Student: The target is a peptidyl-prolyl cis-trans isomerase from a flowering plant, with this sequence: MAPPSNPKVYFKVSVNGVPGRFIVMELFADVAPLATENFRELCTGEKGLGVAGKPLHFLGSTFHSIIPGYMWQGGDIINGDGTGGESIYGNPFPDENLNRSHDEAGLLSMANGSANSNGSQFFIATVPAPWLDGNHVVFGKVISGLDNLVDIENTVGSRSGTPKAEVKITHCGMVERRDSRGKKL

The starting design is a 69-residue minibinder: DLFDLAREFARSPHTAERIEELAEKLRARGFTAERFAEVYKRLRQEGQGNAAQMLALAFLLLREEEERQ

The predicted pose of the binder on its target:
């Protein structure tokens, strides 16, 4: 049987140290199990240290590239500038499912420099970006709080992607429970 | 060749000036969304992710300009 539900994770994001920007994401474990488990564990930090001797954890990492009208990229837990990253598997992992289209704002997709080189870097598309189809694994979606990113992307981002502000993940983890009334974050 | 052009531009830091310069060269060549997607895919398949990103930034600039008209 299929899993009962896809995992949900969250970020709390600060902008130049000002907290309060919260997003909740659903991870598509049914179609991208490797990428979703990698992202989930990077949210919880449960794996501990990676091969590079640094935490396999998004906590304290930044969005190092923010391009208004396109996407927010982060997850370089090693170098913080897009040149690094490490998966929970110790090595880059393959593109497991390239069939999901980048057809809406809010999709989570793996960032990498080449085919089958997924590490910890990811991006959140803020517009449909179908030209990325077949090149990046779509593994999730922002289900709450996308406006916390879109509303400020022109202020904190730039045409080249170099951020004009520090945009930092100050808290992350799983959204583990809903009661019978459906209450969540 | 648009593939080779994107690779050449990726050898220097991608600044707003370089993105604008690449966009101008794409405009002069009649660059289209379909051609962009084809060249982007080819660059990715050949391990040229930095060049693919430069091309994407230049194409997004062209789309932004077209939407204003």
């Amino acid at each position: 049987m299929a899993p009962p539900s896809n995992p949900k994770v969250y970020f709390k994001v600060s902008v130049n140290g000002v907290p309060g920007r919260f997003i909740v994401m659903e991870l598509f474990a049914d179609v991208a199990p490797l990428a979703t488990e990698n992202f989930r564990e990077l949210c919880t930090g449960e794996k501990g240290l990676g091969v590079a001797g640094k935490p396999l954890h998004f906590l304290g990492s930044t969005f190092h590239s923010i391009i208004p009208g396109y996407m927010w990229q982060g997850g370089d837990i090693i170098n913080g500038d897009g040149t690094g990253g490490e998966s929970i598997y110790g090595n880059p992992f393959p593109d497991e499912n390239l069939n999901r289209s980048h057809d809406e704002a809010g999709l989570l997709s793996m960032a990498n420099g080449s085919a089958n080189s997924n590490g910890s870097q990811f991006f959140i598309a803020t517009v449909p970006a179908p030209w990325l189809d077949g090149n990046h694994v779509v593994f999730g979606k922002v289900i709450s709080g996308l406006d916390n990113l879109v509303d400020i992307e022109n202020t904190v981002g730039s045409r080249s992607g170099t951020p004009k502000a520090e945009v930092k993940i100050t808290h992350c983890g799983m959204v583990e429970r809903r009661d019978s009334r459906g209450k969540k974050l | 060749d648009l593939f080779d052009l994107a690779r050449e531009f990726a050898r220097s830091p991608h600044t707003a000036e370089r993105i604008e310069e690449l966009a101008e060269k794409l405009r002069a060549r009649g660059f289209t969304a379909e051609r962009f997607a084809e060249v982007y895919k080819r660059l990715r398949q050949e391990g040229q992710g930095n060049a693919a990103q430069m091309l994407a930034l230049a194409f997004l600039l062209l789309r932004e300009e077209e939407e204003r008209q």

Where do they meet?

Tutor: Every structure and binding effect here is computed, not measured. The binder mainly uses helices 3 and 4. Its F36, A37, L60 and R63 gather around target W131, while L57 and L60 rest on target I67 and Y70, respectively. Binder Y40, R44 and G49 hydrogen-bond to the target loops carrying N112, G113, N135 and H136, and binder E64 forms a salt bridge with target R159.

Student: What happens with I to F at position 19 together with L to A at position 60?

Tutor: The pair ranks worse, so the start remains the working design. I19 in helix 2 lay against target S160, and L60 in helix 4 against target Y70 and W131. The variant has no reliable pose, and neither mutation can be blamed alone.

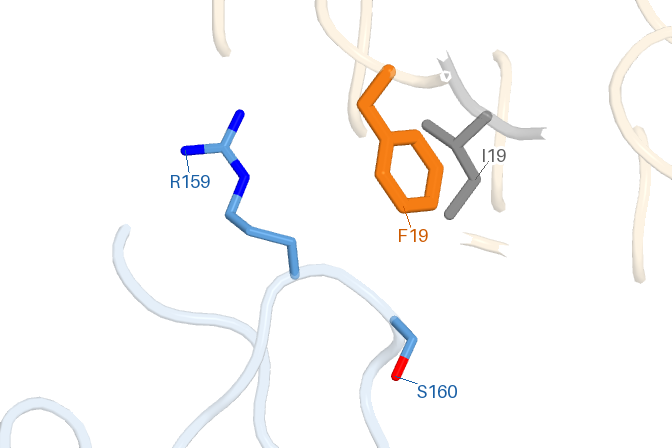
I to F at position 19 near target R159 and S160, with the old side chain gray, the new one orange and target residues blue. Here and below, any dashes link polar atoms that lie close in one sampled model; a bond that most other predictions lack is treated as absent in the text.

Student: And L to D at position 60 alone?

Tutor: Predicted binding is weaker, and the mutation is dropped. The pose is uncertain, but a charged carboxylate is probably a poor substitute for leucine against the aromatic rings of target Y70 and W131.

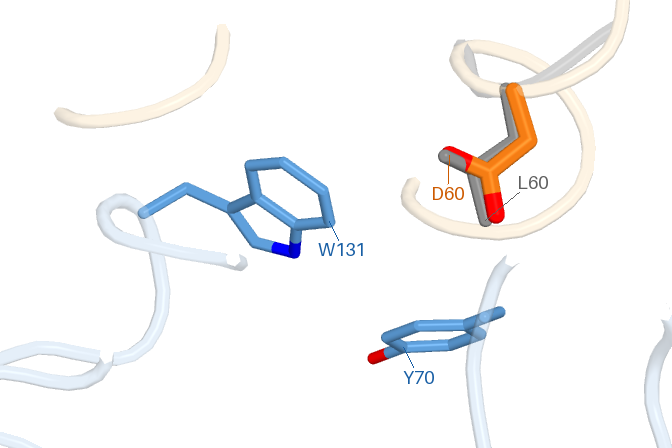
L to D at position 60, overlaid on the earlier design's pose, with target Y70 and W131.

Student: What about A to Q at position 37, in helix 3?

Tutor: Predicted affinity is about the same. Glutamine keeps alanine's contact with target W131 and adds a hydrogen bond to the backbone of target P130. Other contacts shift too, with no net benefit, so the working design is unchanged.

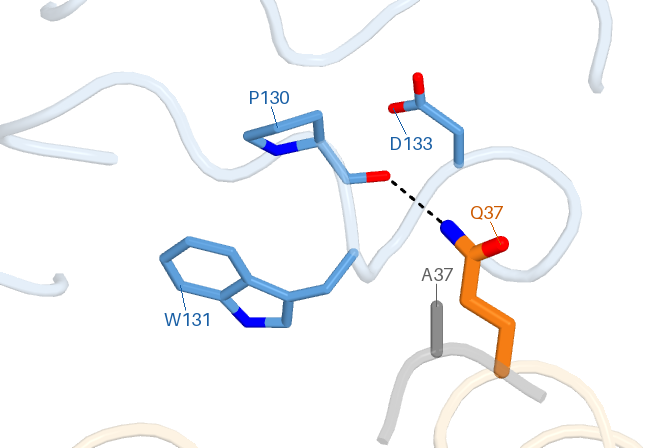
A to Q at position 37, with target P130, W131 and D133.

Student: How does L to V at position 60 fare?

Tutor: It ranks better and becomes the working design. Valine touches target Y70 and W131 as leucine did. Binder K41 and F59 now reach W131 and binder A56 reaches Y70, although some contacts go, including binder Y40's hydrogen bond to target H136. A shorter, still hydrophobic side chain may let its neighbours settle closer.

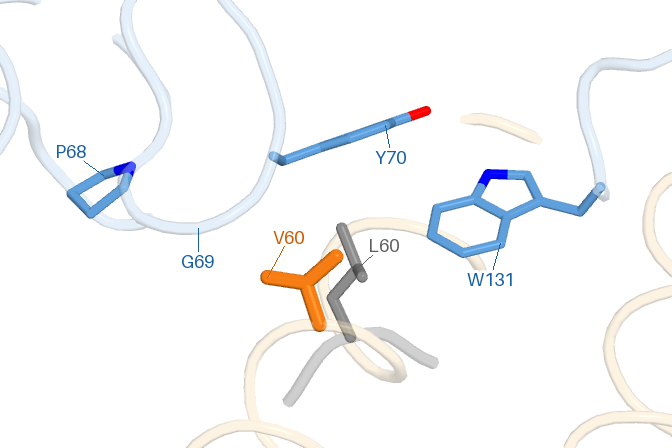
L to V at position 60, with target P68, G69, Y70 and W131.

Student: What does A to K at position 16 do?

Tutor: It is predicted to be tolerated, without gain, and is not kept. This helix 2 alanine only grazed target R159 and S160. Lysine lies against R159, where like charges may offset the added contact.

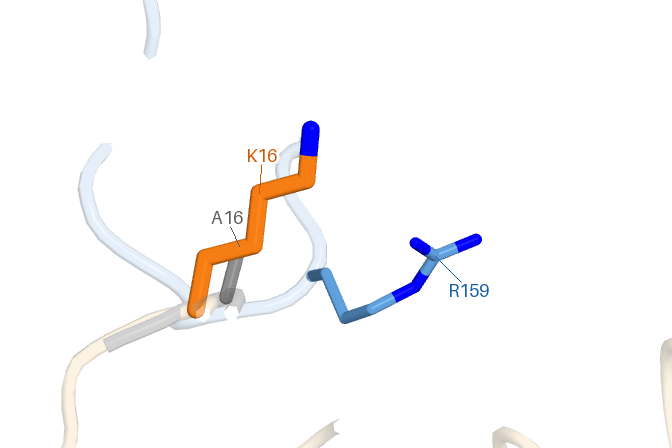
A to K at position 16, beside target R159.

Student: And L to A at position 61, in helix 4?

Tutor: Predicted affinity is higher, and the mutation is carried forward. Both side chains touch target R159, so the contacts don't explain the gain. Perhaps alanine leaves the arginine more room.

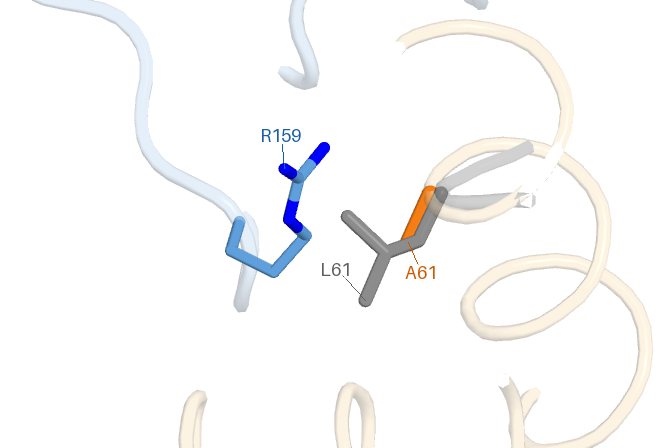
L to A at position 61, beside target R159.

Student: What comes of R to A at position 63?

Tutor: This is predicted to be damaging, so R63 stays. From helix 4, the arginine leans on target W131 and hydrogen-bonds to the backbone of target G69. Alanine makes no lasting contact, probably because it is too short.

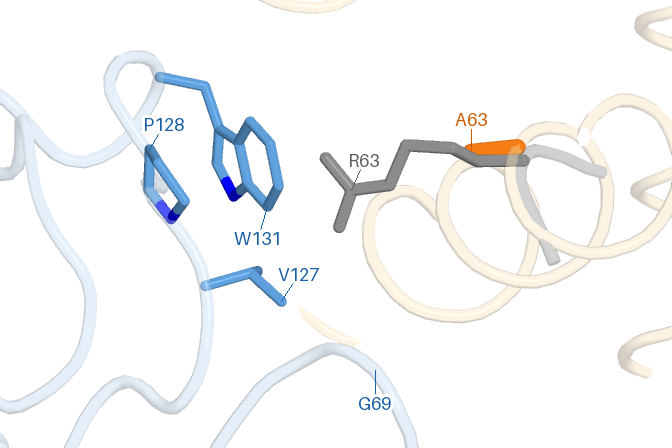
R to A at position 63, with target G69, V127, P128 and W131.

Student: How about A to M at position 52, in the same helix?

Tutor: Predicted binding is stronger, and M52 joins the working design. Alanine had no consistent contact, whereas methionine reaches target G113. Binder Y40 regains its hydrogen bond to target H136 and binder F36 meets target L132, while binder Y40, K41 and V60 lose contact with target W131. The longer side chain may fill space beside the glycine and adjust how the binder sits.

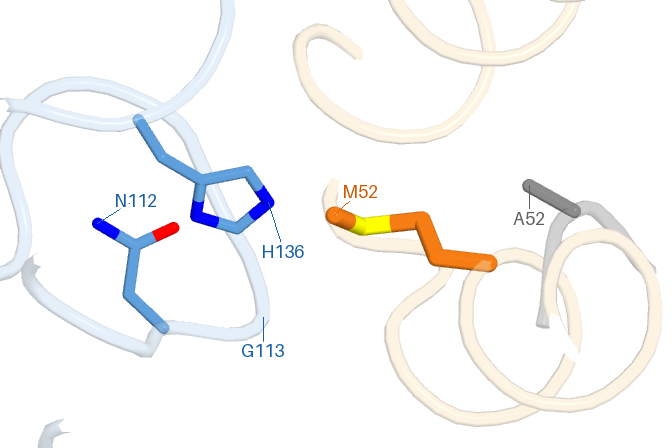
A to M at position 52, with target N112, G113 and H136.

Student: The next trial combines H to F at position 14 with A to Q at position 37. What happens?

Tutor: Together they are predicted to be advantageous, and both are kept. Position 14, in a loop, only brushes target S160 before and after. At 37, alanine was by now scarcely touching target W131 and N135; glutamine rests on W131 and hydrogen-bonds to the target P130 backbone. That is the clearer structural change, but Q37 alone was neutral in the starting design, so neither mutation can take the credit.

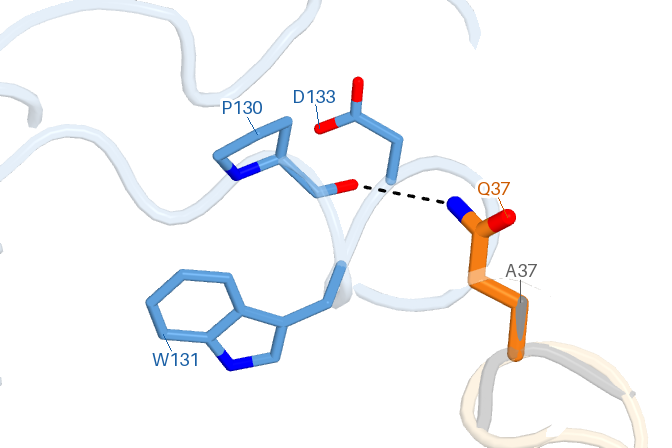
A to Q at position 37, near target P130, W131 and D133.

Student: What about R to E at position 44, in helix 3?

Tutor: Predicted affinity is far lower, and R44 stays. Arginine forms a salt bridge with target D95, hydrogen-bonds to target N112 and the N135 backbone, and lies along target S114 and A115. The glutamate variant cannot be placed with confidence, but repulsion from D95 is a plausible cause.

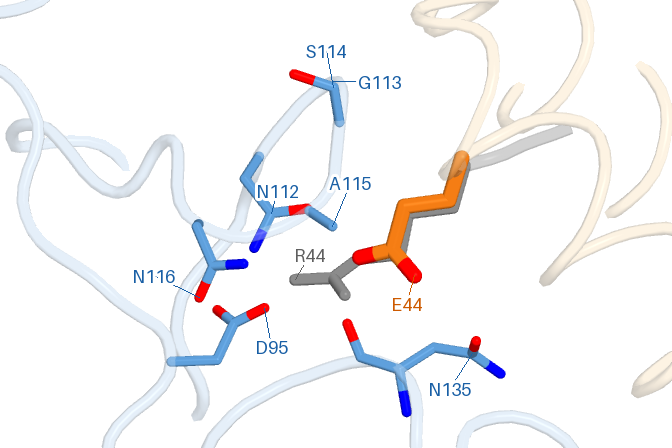
R to E at position 44, with target D95, N112, S114, A115 and N135.

Student: And F to I at position 14?

Tutor: It ranks about the same, so F14 remains. Isoleucine makes fuller contact with target S160, while binder L57 trades S160 for target Y70. This loop position seems to accept either hydrophobic shape.

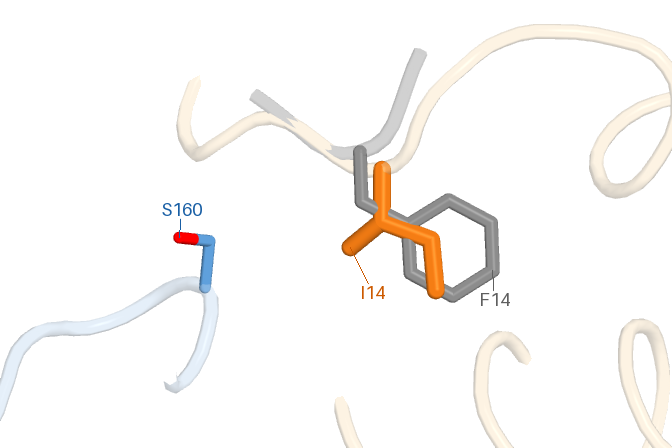
F to I at position 14, beside target S160.

Student: What does Y to S at position 40 do?

Tutor: Predicted binding is weaker, and Y40 is retained. From helix 3, tyrosine lies against target L132, N135 and H136 and hydrogen-bonds to H136. Serine hardly reaches N135, and a new hydrogen bond from the binder's Q37 backbone to N135 apparently cannot compensate.

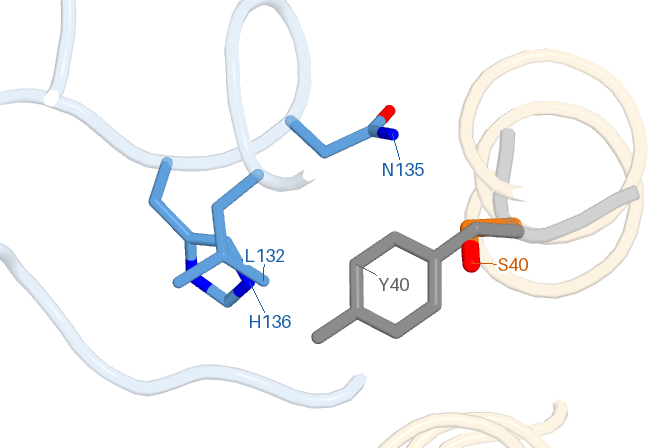
Y to S at position 40, with target L132, N135 and H136.

Student: And next door, K to M at position 41?

Tutor: That ranks far worse and is discarded. Lysine and methionine both merely skim target N135, so the contacts don't account for this large drop.

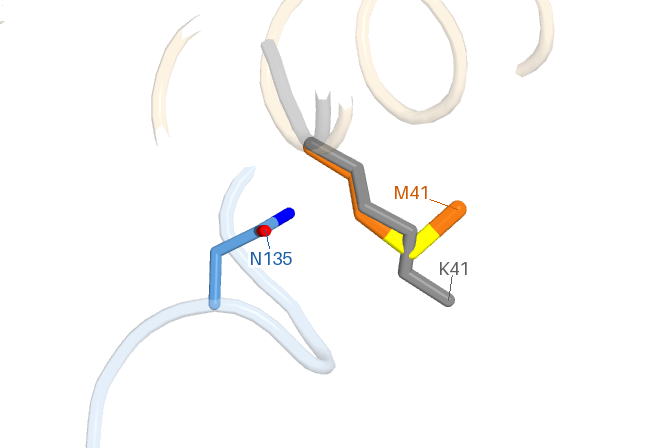
K to M at position 41, beside target N135.

Student: What if K to A at position 41 comes with R to M at position 44?

Tutor: Predicted affinity is essentially unchanged, and the working design stays as it is. A41, like lysine, only grazes target N135. M44 loses the salt bridge and side-chain hydrogen bonds, but keeps the backbone hydrogen bond with target A115 and fits against target N112, S114, N135 and H136. Packing may replace the polar contacts, although this trial does not separate the mutations.

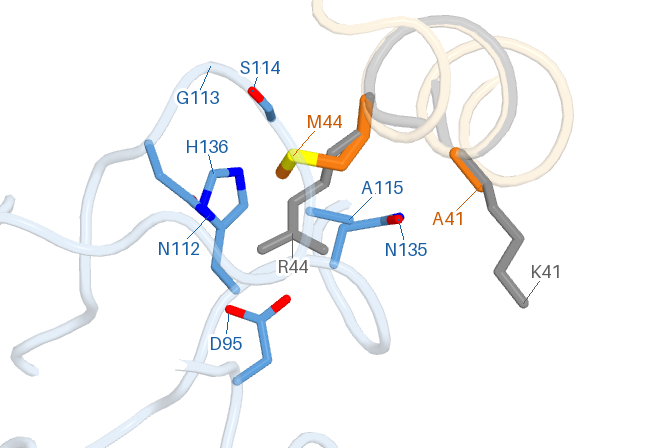
R to M at position 44 and K to A at position 41, with target D95, N112, A115, N135 and H136.

Student: How does R to L at position 63 fare?

Tutor: It is predicted to be tolerated, with no advantage, and is not adopted. Leucine keeps arginine's contact with target W131. Binder V60 also returns to W131, and binder Q37 hydrogen-bonds to the target D133 backbone. Given the alanine result, reaching the tryptophan seems more important than charge.

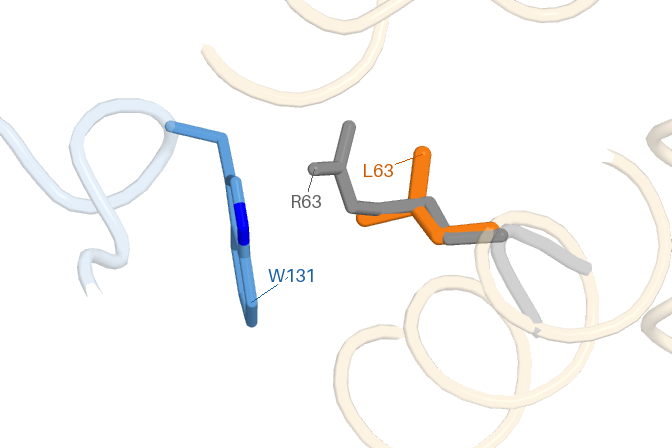
R to L at position 63, beside target W131.

Student: And F to A at position 59, in helix 4?

Tutor: Predicted binding is much weaker, so F59 stays. Phenylalanine sits against target W131, while alanine keeps no stable contact with the target. Losing that aromatic packing is the likely cause, though the ring may also support the binder's fold.

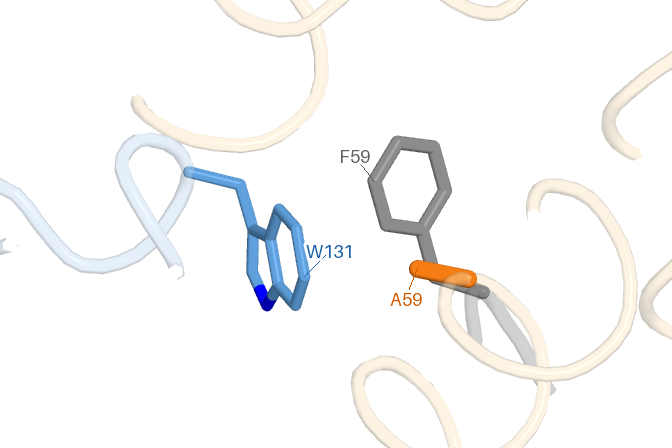
F to A at position 59, beside target W131.

Student: Which design is best overall?

Tutor: The one carrying H to F at position 14, A to Q at position 37, A to M at position 52, L to V at position 60 and L to A at position 61. It ranks far better than the start, with a confidently predicted interface. Its sequence is: DLFDLAREFARSPFTAERIEELAEKLRARGFTAERFQEVYKRLRQEGQGNAMQMLALAFVALREEEERQ

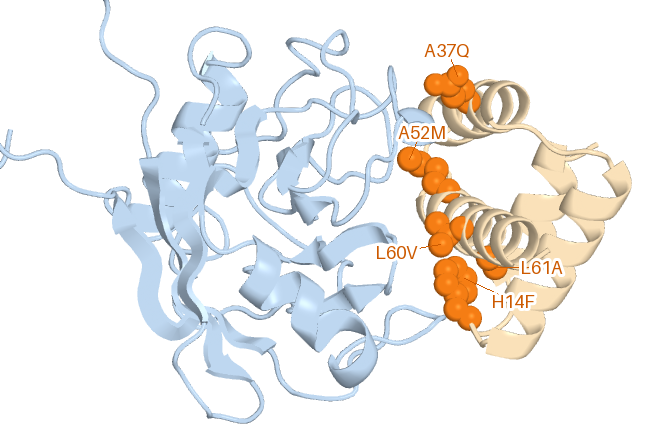
The final complex, with the target pale blue, the binder pale orange and side chains that differ from the start as orange spheres.

Student: So what does this target want from a binder?

Tutor: The predictions favor hydrophobic packing around target W131 and Y70: phenylalanine at binder position 59, a compact valine at 60, and enough length at 63 to reach the tryptophan, with F36 and Q37 alongside. Against the target's loops, they favor tyrosine at 40, methionine at 52 and a long side chain at 44, either arginine or, together with A41, methionine. Near target R159, which forms salt bridges with binder E20 and E64, they prefer a small residue at 61.

They argue against acidic residues at 44 and 60, methionine at 41, and very short side chains at 40, 59 and 63. An added contact alone does not ensure higher predicted affinity.